# Tuning a minibinder against a four-helix bundle protein

The starting design is a 71-residue minibinder whose two helices lie against a four-helix bundle protein from Polycyclovorans algicola.

Target sequence: MSTPLALPLAVDACRELIVWMVNELYQFPRSQRYTLGTRIETLLLEVLERLLLSTCARPSEQARHLEPANAKLDLLRHLWRVALEVKAVAPKTHSHAAERLLDIAKQVGGWRRARGAP

Starting binder sequence: METFEELFRKFRRAFRKDKRKVLKKIEERRKRSGRKYDPEDKKEQREFASRVLDNFEEEVERWARELARLR

The two are predicted to dock like this:
Amino acid sequence: MSTPLALPLAVDACRELIVWMVNELYQFPRSQRYTLGTRIETLLLEVLERLLLSTCARPSEQARHLEPANAKLDLLRHLWRVALEVKAVAPKTHSHAAERLLDIAKQVGGWRRARGAP
Amino acid sequence: METFEELFRKFRRAFRKDKRKVLKKIEERRKRSGRKYDPEDKKEQREFASRVLDNFEEEVERWARELARLR
Repeated sequence: MSTPLALPLAVDACRELIVWMVNELYQFPRSQRYTLGTRIETLLLEVLERLLLSTCARPSEQARHLEPANAKLDLLRHLWRVALEVKAVAPKTHSHAAERLLDIAKQVGGWRRARGAP
Repeated sequence: METFEELFRKFRRAFRKDKRKVLKKIEERRKRSGRKYDPEDKKEQREFASRVLDNFEEEVERWARELARLR
């Protein structure tokens, strides 16, 4: 892509979700905050890292970062469900972030395909 | 075309602004209290949030420096 480099929507969505998520993770009960909460934090950082790397990579190298980002998003969605199951988050809070995670995953999938799309 | 440094500087600036807002919101919630709580846990909660946000900022900076070396 020869246009000026700009942060993709997925990167902005990820940044906004990270900030929102910190506001939920700090409220986890102590028994889950430093275990489940920390694991969720780590996955969020790893997704962000992969999206930023993809932004800076040549188109032919972007899949190398976007495929791991998808895998980490999948794991993150599963851990977020665990947070609901152990009652670290309420159902409405869970649904909200689950939708945002799915949206990021859809954007990553579209990113992987969009360079070949019409 | 922006350099990697400029791109990360933009991200860092936005993230620092968001970090300040979240920490302020957490402090305001602490003042209002409506949560059953343990004073030590509230201190730990704030420290957790600050540490997480600082860690995100530090990792982005470390990663940006690493990529700059590859140029």

The binder's first helix sets Leu7, Phe8, Phe11 and Phe15 against largely nonpolar target side chains, including Val11, Val19, Leu48 and Leu52. Its second helix brings Phe48 to the target's Tyr26, Phe56 to Ile18, Leu44 and Leu45, and Trp63 to Leu52 and Leu53. Acidic binder residues pair with the target's Arg15, Arg30 and Arg33.

Every structure and binding outcome here comes from computation, with nothing measured. Each candidate adds substitutions to the incumbent, the best binder so far, and is compared with it.

## 1. A14K, F15L, R29E and A49E

Does this candidate show enhanced predicted affinity over the starting design? No, greatly diminished.

In the starting binder, Ala14 and Phe15 rest against the target's Arg15, Arg29 hydrogen-bonds to Gln27, and Ala49 meets Tyr26. The candidate cannot be placed reliably, so its contacts are unknown. A lysine beside an arginine, or a glutamate against an aromatic ring, could be costly, but no single substitution can be blamed.

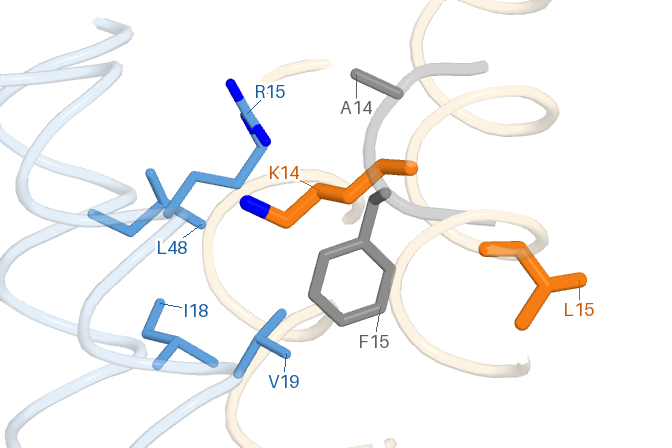
F15L and A14K, overlaid on the earlier pose near target Arg15 and Val19, with old side chains gray, new ones orange and target residues blue. Dashes in these pictures mark polar contacts in a single prediction; the description keeps to bonds found in a majority of the models.

## 2. F56Y

Suppose F56Y were present. Would the design be expected to bind more poorly? No, about as well as before.

The tyrosine keeps the phenylalanine's contacts with target Ile18 and Leu45, and trades Glu41 and Leu44 for Leu48. The added hydroxyl seems tolerated without offering an advantage, so Phe56 stays.

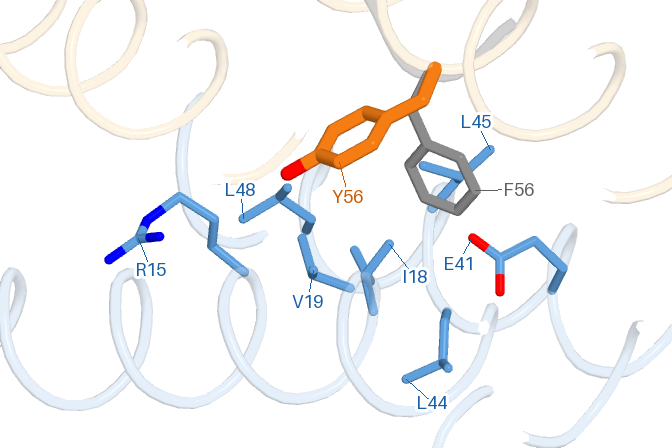
F56Y among target Ile18, Glu41, Leu44, Leu45 and Leu48.

## 3. N55R

Does N55R weaken or strengthen the predicted association? It strengthens it.

The binder's Asn55 only grazes the target's Glu41 and Leu45. Arginine forms a salt bridge with Glu41, hydrogen-bonds to Thr42 and lies against Leu45. Its long hydrocarbon stem and positive tip appear to suit a site where a leucine neighbors an acid. This candidate becomes the incumbent.

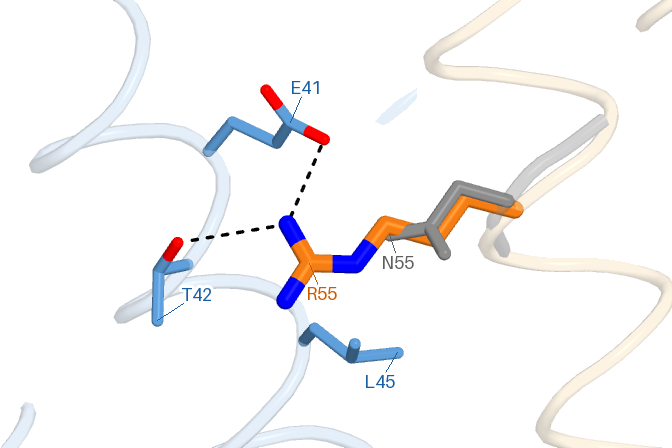
N55R beside target Glu41, Thr42 and Leu45.

## 4. Q45R and W63L

Are Q45R and W63L bad news for predicted binding? No, they are good news.

The binder's Gln45 hydrogen-bonds to the backbone of target Tyr26. Arg45 extends this bonding to the backbone of Gln27 and Phe28, though it approaches the like-charged Arg33. At binder position 63, tryptophan spans target Leu45, Leu48, Glu49 and Leu52, while the smaller leucine settles against Leu52 and Leu53. Either change could account for the gain, and both are carried forward.

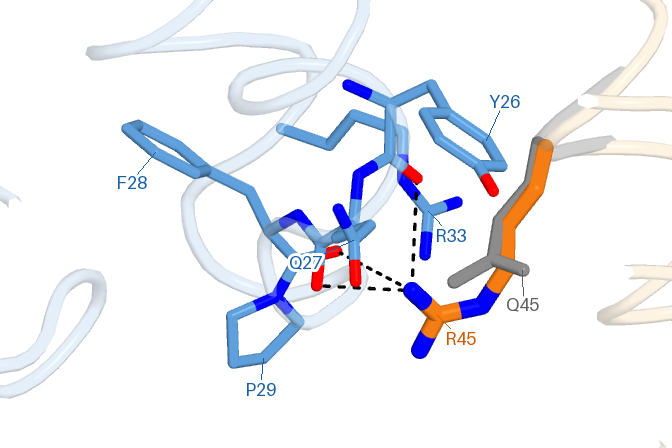
Q45R near target Tyr26, Gln27, Phe28 and Arg33.

## 5. K10M, D18M, V22I and A49W

Is this candidate predicted to bind better than the incumbent, worse, or the same? Far worse.

In the binder, Met10 loses the lysine's hydrogen bond to the backbone of target Leu5, and Met18 gives up the salt bridge to Arg15. Ile22 and Trp49 both end up against the target's Val22, leaving their positions' former partners. The binder shifts, and Phe8, Phe11 and Phe15 each lose contact with part of the target. Lost polar anchoring and added bulk may both contribute.

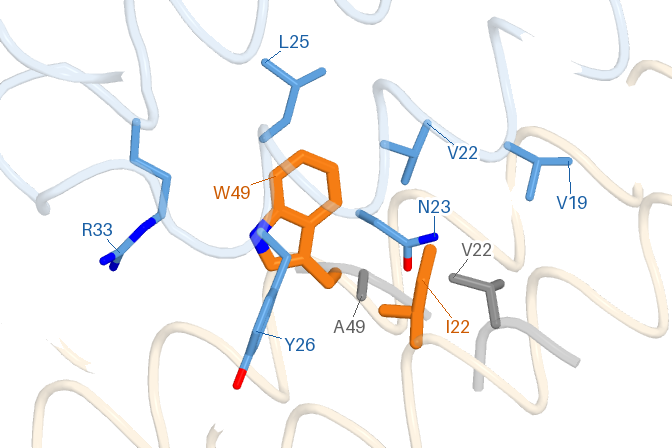
A49W and V22I around target Val19, Val22, Asn23 and Tyr26.

## 6. L7K

Does the L7K candidate show enhanced predicted affinity over the incumbent? No, sharply diminished.

The binder's Leu7 nestles against the target's Leu7 and Thr55. Lysine merely brushes Pro4 and Leu7, and the binder's Phe8 parts from target Cys56. In this setting, the charged side chain apparently gives up nonpolar contact without finding a polar partner in exchange.

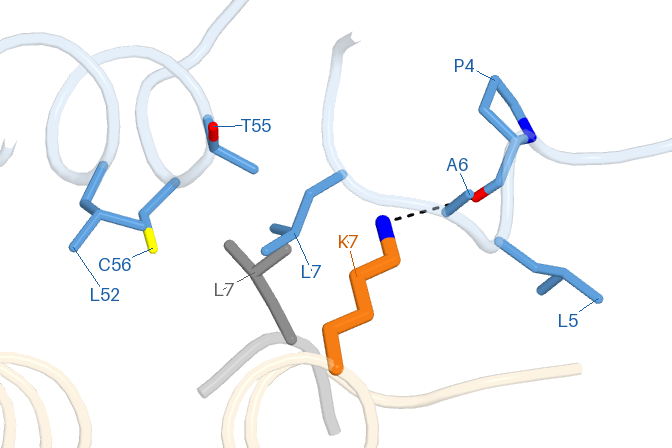
L7K near target Pro4, Leu7, Thr55 and Cys56.

## 7. V52L

Suppose V52L were present. Would the modelled binding be poorer? Yes, much poorer.

The binder's Val52 sits against the target's Val22 and Glu41. With leucine, the binder adopts another pose in which this residue has no lasting target contact. The likely lesson is that space here is tight, and even one extra carbon can matter.

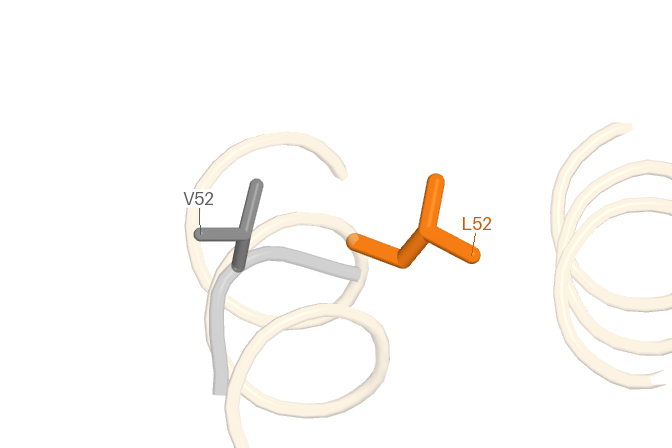
V52L, with the earlier binder overlaid on the new pose and no target residue near enough to draw.

## 8. L7A

Does L7A weaken or strengthen the predicted association? It weakens it.

Alanine still touches the target's Leu7 but no longer reaches Thr55. The binder's Phe4 moves in against both, while its Phe8 and Leu67 lose target Cys56 and Leu53, respectively. A methyl group seems too small to do the leucine's job, though the penalty is milder than with lysine.

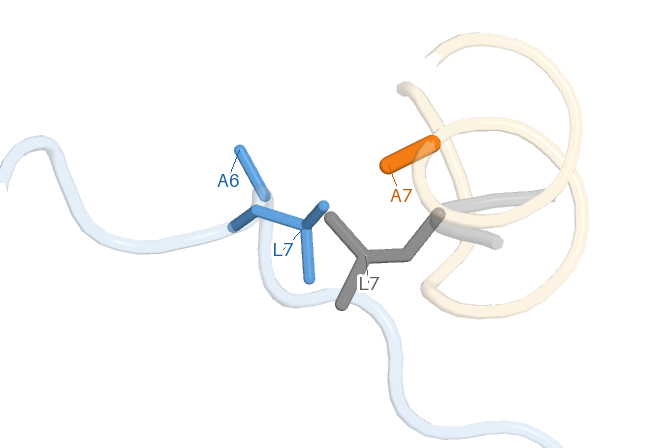
L7A near target Ala6 and Leu7, with the earlier binder overlaid on the new pose.

## 9. E59H

Is E59H bad news for predicted binding? It is neither good nor bad.

The binder's Glu59 leans on target Leu45 and lies close to Glu49, another negative charge. Histidine keeps the leucine contact and hydrogen-bonds to Glu49. That looks like better chemistry, yet it brings no clear gain, which suggests the repulsion costs little. Glu59 stays.

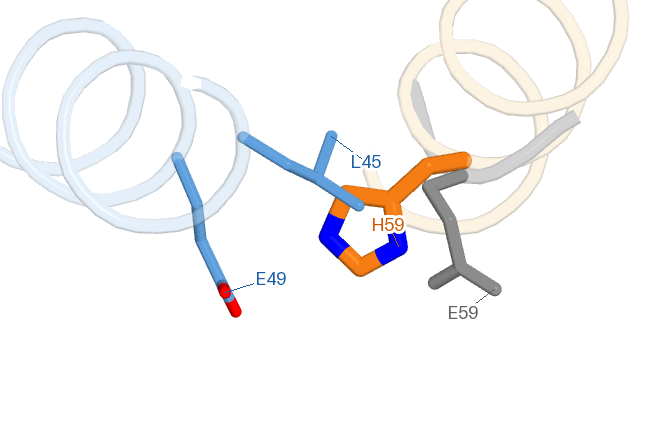
E59H beside target Leu45 and Glu49.

## 10. R29Y, E44R, E59R and L67E

With these substitutions, is predicted binding better, worse, or the same? About the same.

The binder's Tyr29 loses the arginine's hydrogen bonds to target Asn23 and Tyr26, and Arg44 exchanges a salt bridge with Arg30 for contact with Tyr26. Arg59 gains a salt bridge to Glu49, while Glu67 keeps Leu53 but leaves Cys56. The gains and losses may cancel, or each may be small. The incumbent stands.

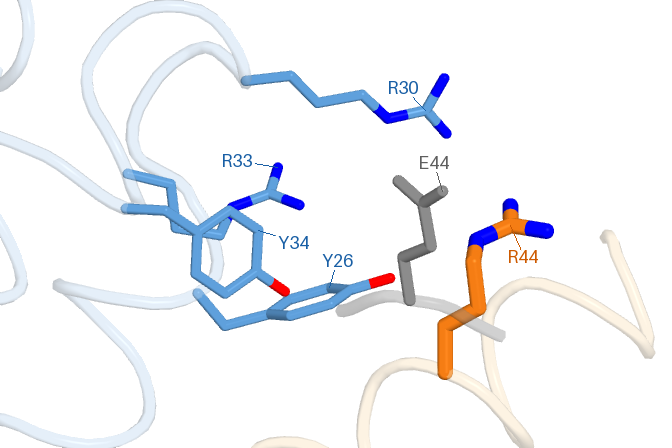
E44R near target Tyr26, Arg30, Arg33 and Tyr34.

## 11. L7K and R69A

Does pairing L7K with R69A enhance the predicted affinity? No, it falls steeply.

Binder position 69 has no stable contact with the target as either arginine or alanine. Lys7 touches the target's Leu7 but misses Thr55, and the binder's Phe8 again leaves Cys56. Since L7K alone fares similarly, the lysine is the probable cause.

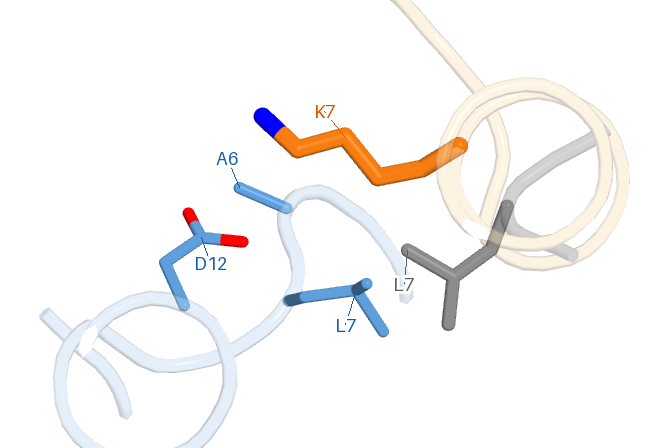
L7K near target Ala6, Leu7 and Asp12, with the earlier binder overlaid on the new pose.

## 12. F4M, D18Q, E44W and F48D

Suppose these substitutions were present. Would the design be a poorer predicted binder? Yes, a far poorer one.

The binder's Met4 preserves contact with target Cys56, Gln18 reduces the Arg15 salt bridge to a hydrogen bond, and Trp44 loses Arg30 without finding another partner. Phe48 fits among the target's Leu25, Tyr26, Arg33 and Tyr34, whereas Asp48 offers only a salt bridge to Arg33. Removing the ring from that pocket is a plausible main cause, though it is not tested alone.

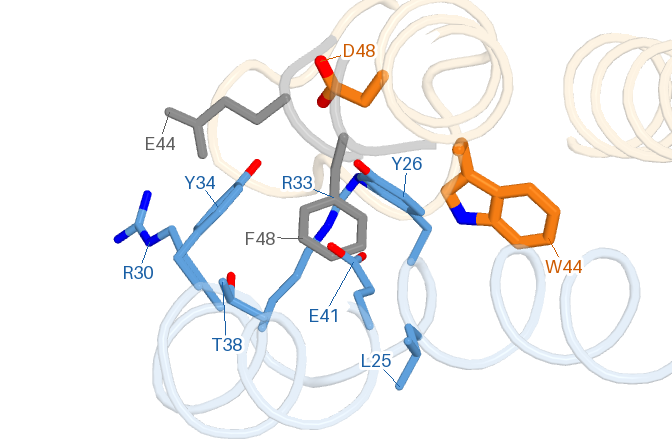
F48D and E44W around target Leu25, Tyr26, Arg30, Arg33 and Tyr34.

## 13. R71N

Does R71N weaken or strengthen the modelled association? It does neither appreciably.

This is the binder's C-terminal residue, and neither side chain engages the target consistently, which probably explains the indifference. Arg71 stays.

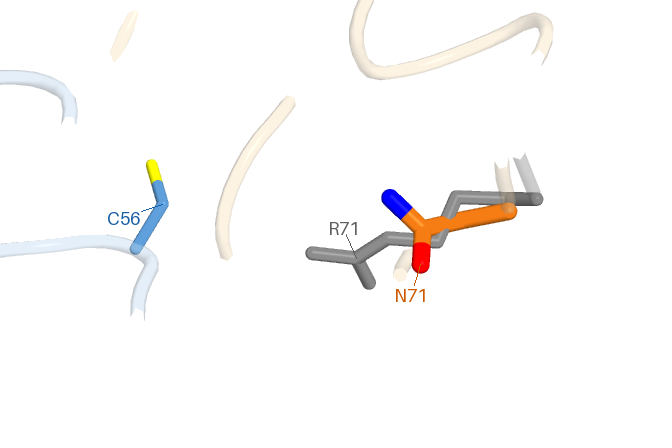
R71N with target Cys56.

## 14. E59K

Is E59K bad news for predicted binding? Yes, very bad news.

One might expect lysine to pair with the target's Glu49. Instead the binder takes a different pose, and position 59 loses its hold on Leu45 with nothing to replace it. Histidine is tolerated here, as is arginine alongside other changes, so positive charge alone is an unlikely reason. The contacts leave this result unexplained.

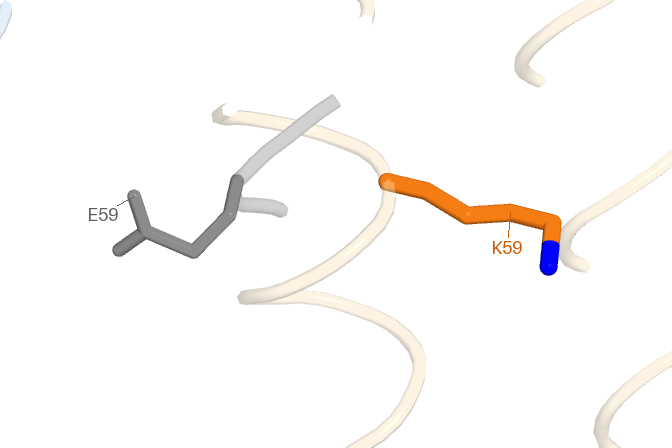
E59K, with the earlier binder overlaid on the new pose and no target residue within drawing range.

## 15. V22A, A49V, E59G and L63F

Is this candidate expected to bind better than the incumbent, worse, or the same? Worse.

The binder's Ala22 scarcely reaches target Val19 and drops Asn23, Val49 moves from Tyr26 to the target's Val22, and Gly59 gives up Leu45. Phe63 keeps the leucine's partners. The binder's Ile26 also loses the target's Tyr26. Thinner packing may be responsible, as may glycine's tendency to loosen a helix.

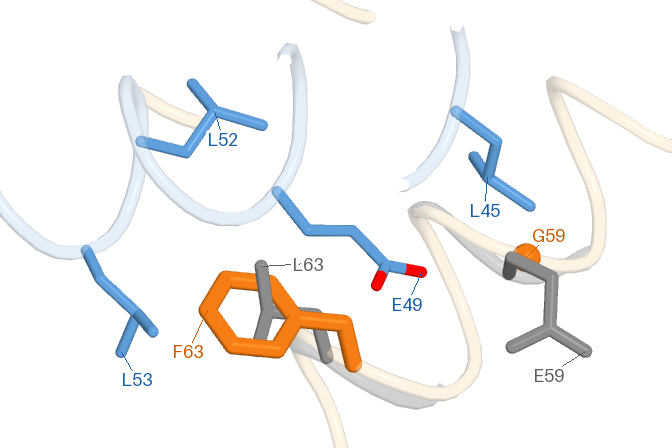
L63F and E59G beside target Leu45, Glu49, Leu52 and Leu53.

## 16. L7K, V22L, D41E and V52A

Does this candidate show enhanced predicted affinity over the incumbent? Yes, enhanced.

The binder's Leu22 keeps target Val19 and Asn23 and also reaches the target's Val22. Its longer Glu41 adds a salt bridge with Arg30 to the one with Arg33, and Ala52 retains the valine's partners with less bulk. Lys7, harmful in earlier candidates, now hydrogen-bonds to the backbone of target Thr55. The gain comes even though the binder's Arg45 loses its hydrogen bonds to the target backbone.

Perhaps growing position 22 while shrinking position 52 seats the binder more snugly around the target's Val22, but no substitution can be credited individually. All four pass into the new incumbent.

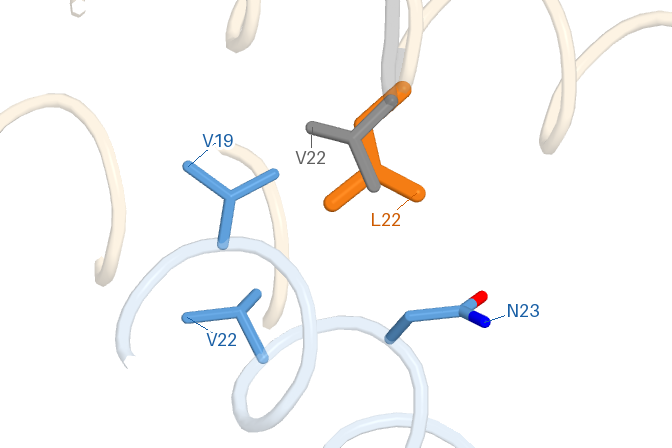
V22L against target Val19, Val22 and Asn23.

## 17. R29L, E44F, R45S and V60I

Suppose these substitutions were added. Would predicted binding be poorer? Yes, poorer.

The binder's Leu29 cannot make the arginine's hydrogen bonds to target Asn23 and Tyr26. Phe44 still touches Arg30 but forms no salt bridge, Ser45 keeps Tyr26 while losing Gln27 and Arg33, and Ile60 swaps Leu52 for Leu48. The Lys7 hydrogen bond disappears too. The combined loss of polar contacts may explain the decline.

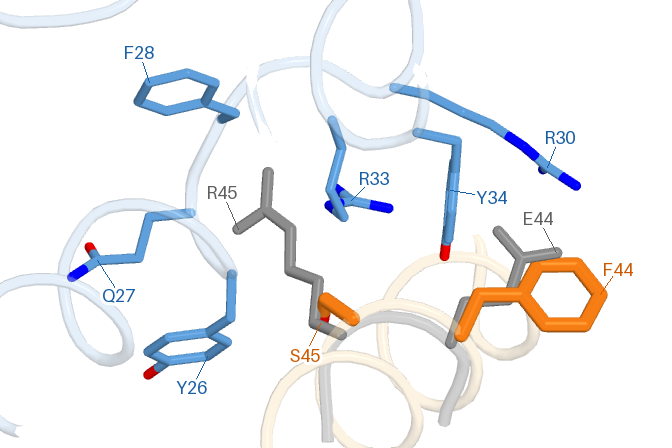
R45S and E44F near target Tyr26, Gln27, Arg30 and Arg33.

## 18. R29L, E44F, R45F and A49D

Does this candidate weaken or strengthen the predicted association? It weakens it severely.

No trustworthy pose emerges. The substitutions remove the binder's long, charged side chains around the target's Tyr26 and Arg30, and put an acid where Ala49 meets the Tyr26 ring. R29L and E44F also appear in candidate 17, which suffers less, so Phe45 or Asp49 may account for the extra damage.

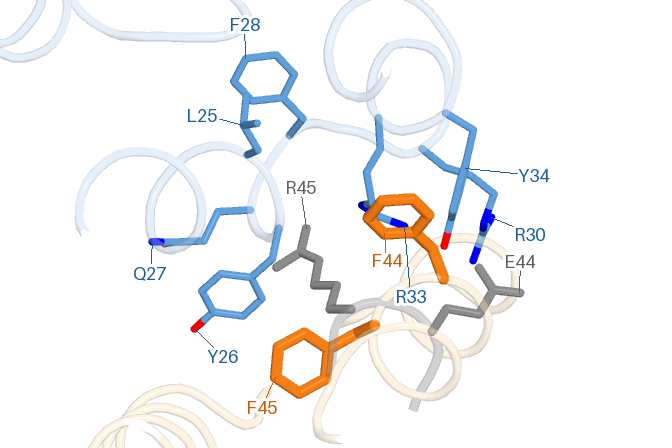
R45F and E44F, overlaid on the earlier pose near target Tyr26, Arg30, Arg33 and Tyr34.

## The best design and what the target wants

Candidate 16 is the best overall and is predicted to bind far better than the starting design, with a confidently modelled interface. It carries L7K, V22L, D41E, Q45R, V52A, N55R and W63L.

Final binder sequence: METFEEKFRKFRRAFRKDKRKLLKKIEERRKRSGRKYDPEEKKERREFASRALDRFEEEVERLARELARLR

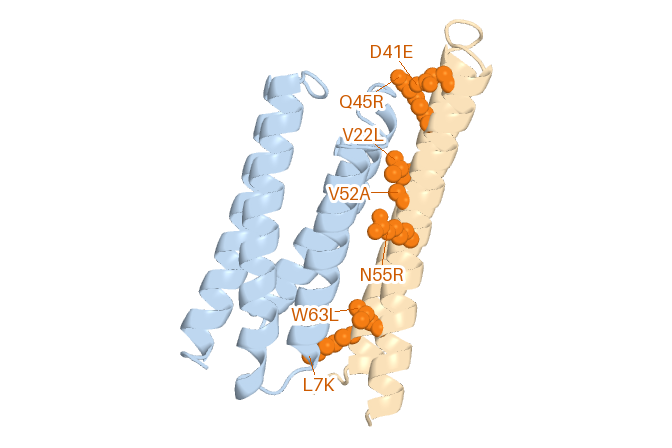
The final complex, with the target pale blue, the binder pale orange and side chains that differ from the start as orange spheres.

The predictions favor a nonpolar core along both binder helices. Phe8, Phe11, Phe15 and Phe56 cover the target's leucines, valines and Ile18, with tyrosine tolerated at 56. Phe48 occupies the pocket by target Tyr26 and Tyr34, and the binder's Leu63 and Leu67 meet Leu53. Near the target's Val22, the best design pairs leucine at binder position 22 with a small residue at 52. It also keeps alanine at 49, where every replacement belongs to a candidate that fares worse.

Around this core, the predictions favor matched charges. The clearest case is the binder's Arg55, which reaches target Glu41 and Thr42. The best design also has acids at 18, 41 and 44 facing the target's Arg15, Arg30 and Arg33, and arginines at 29 and 45 beside Tyr26, although these are never tested singly.

The modelled results argue against leucine at binder position 52, lysine at 59 and alanine at 7, and more tentatively against acids at 48 or 49. Position 7 depends on its setting: leucine is favored until lysine arrives with V22L, D41E and V52A and finds a backbone partner.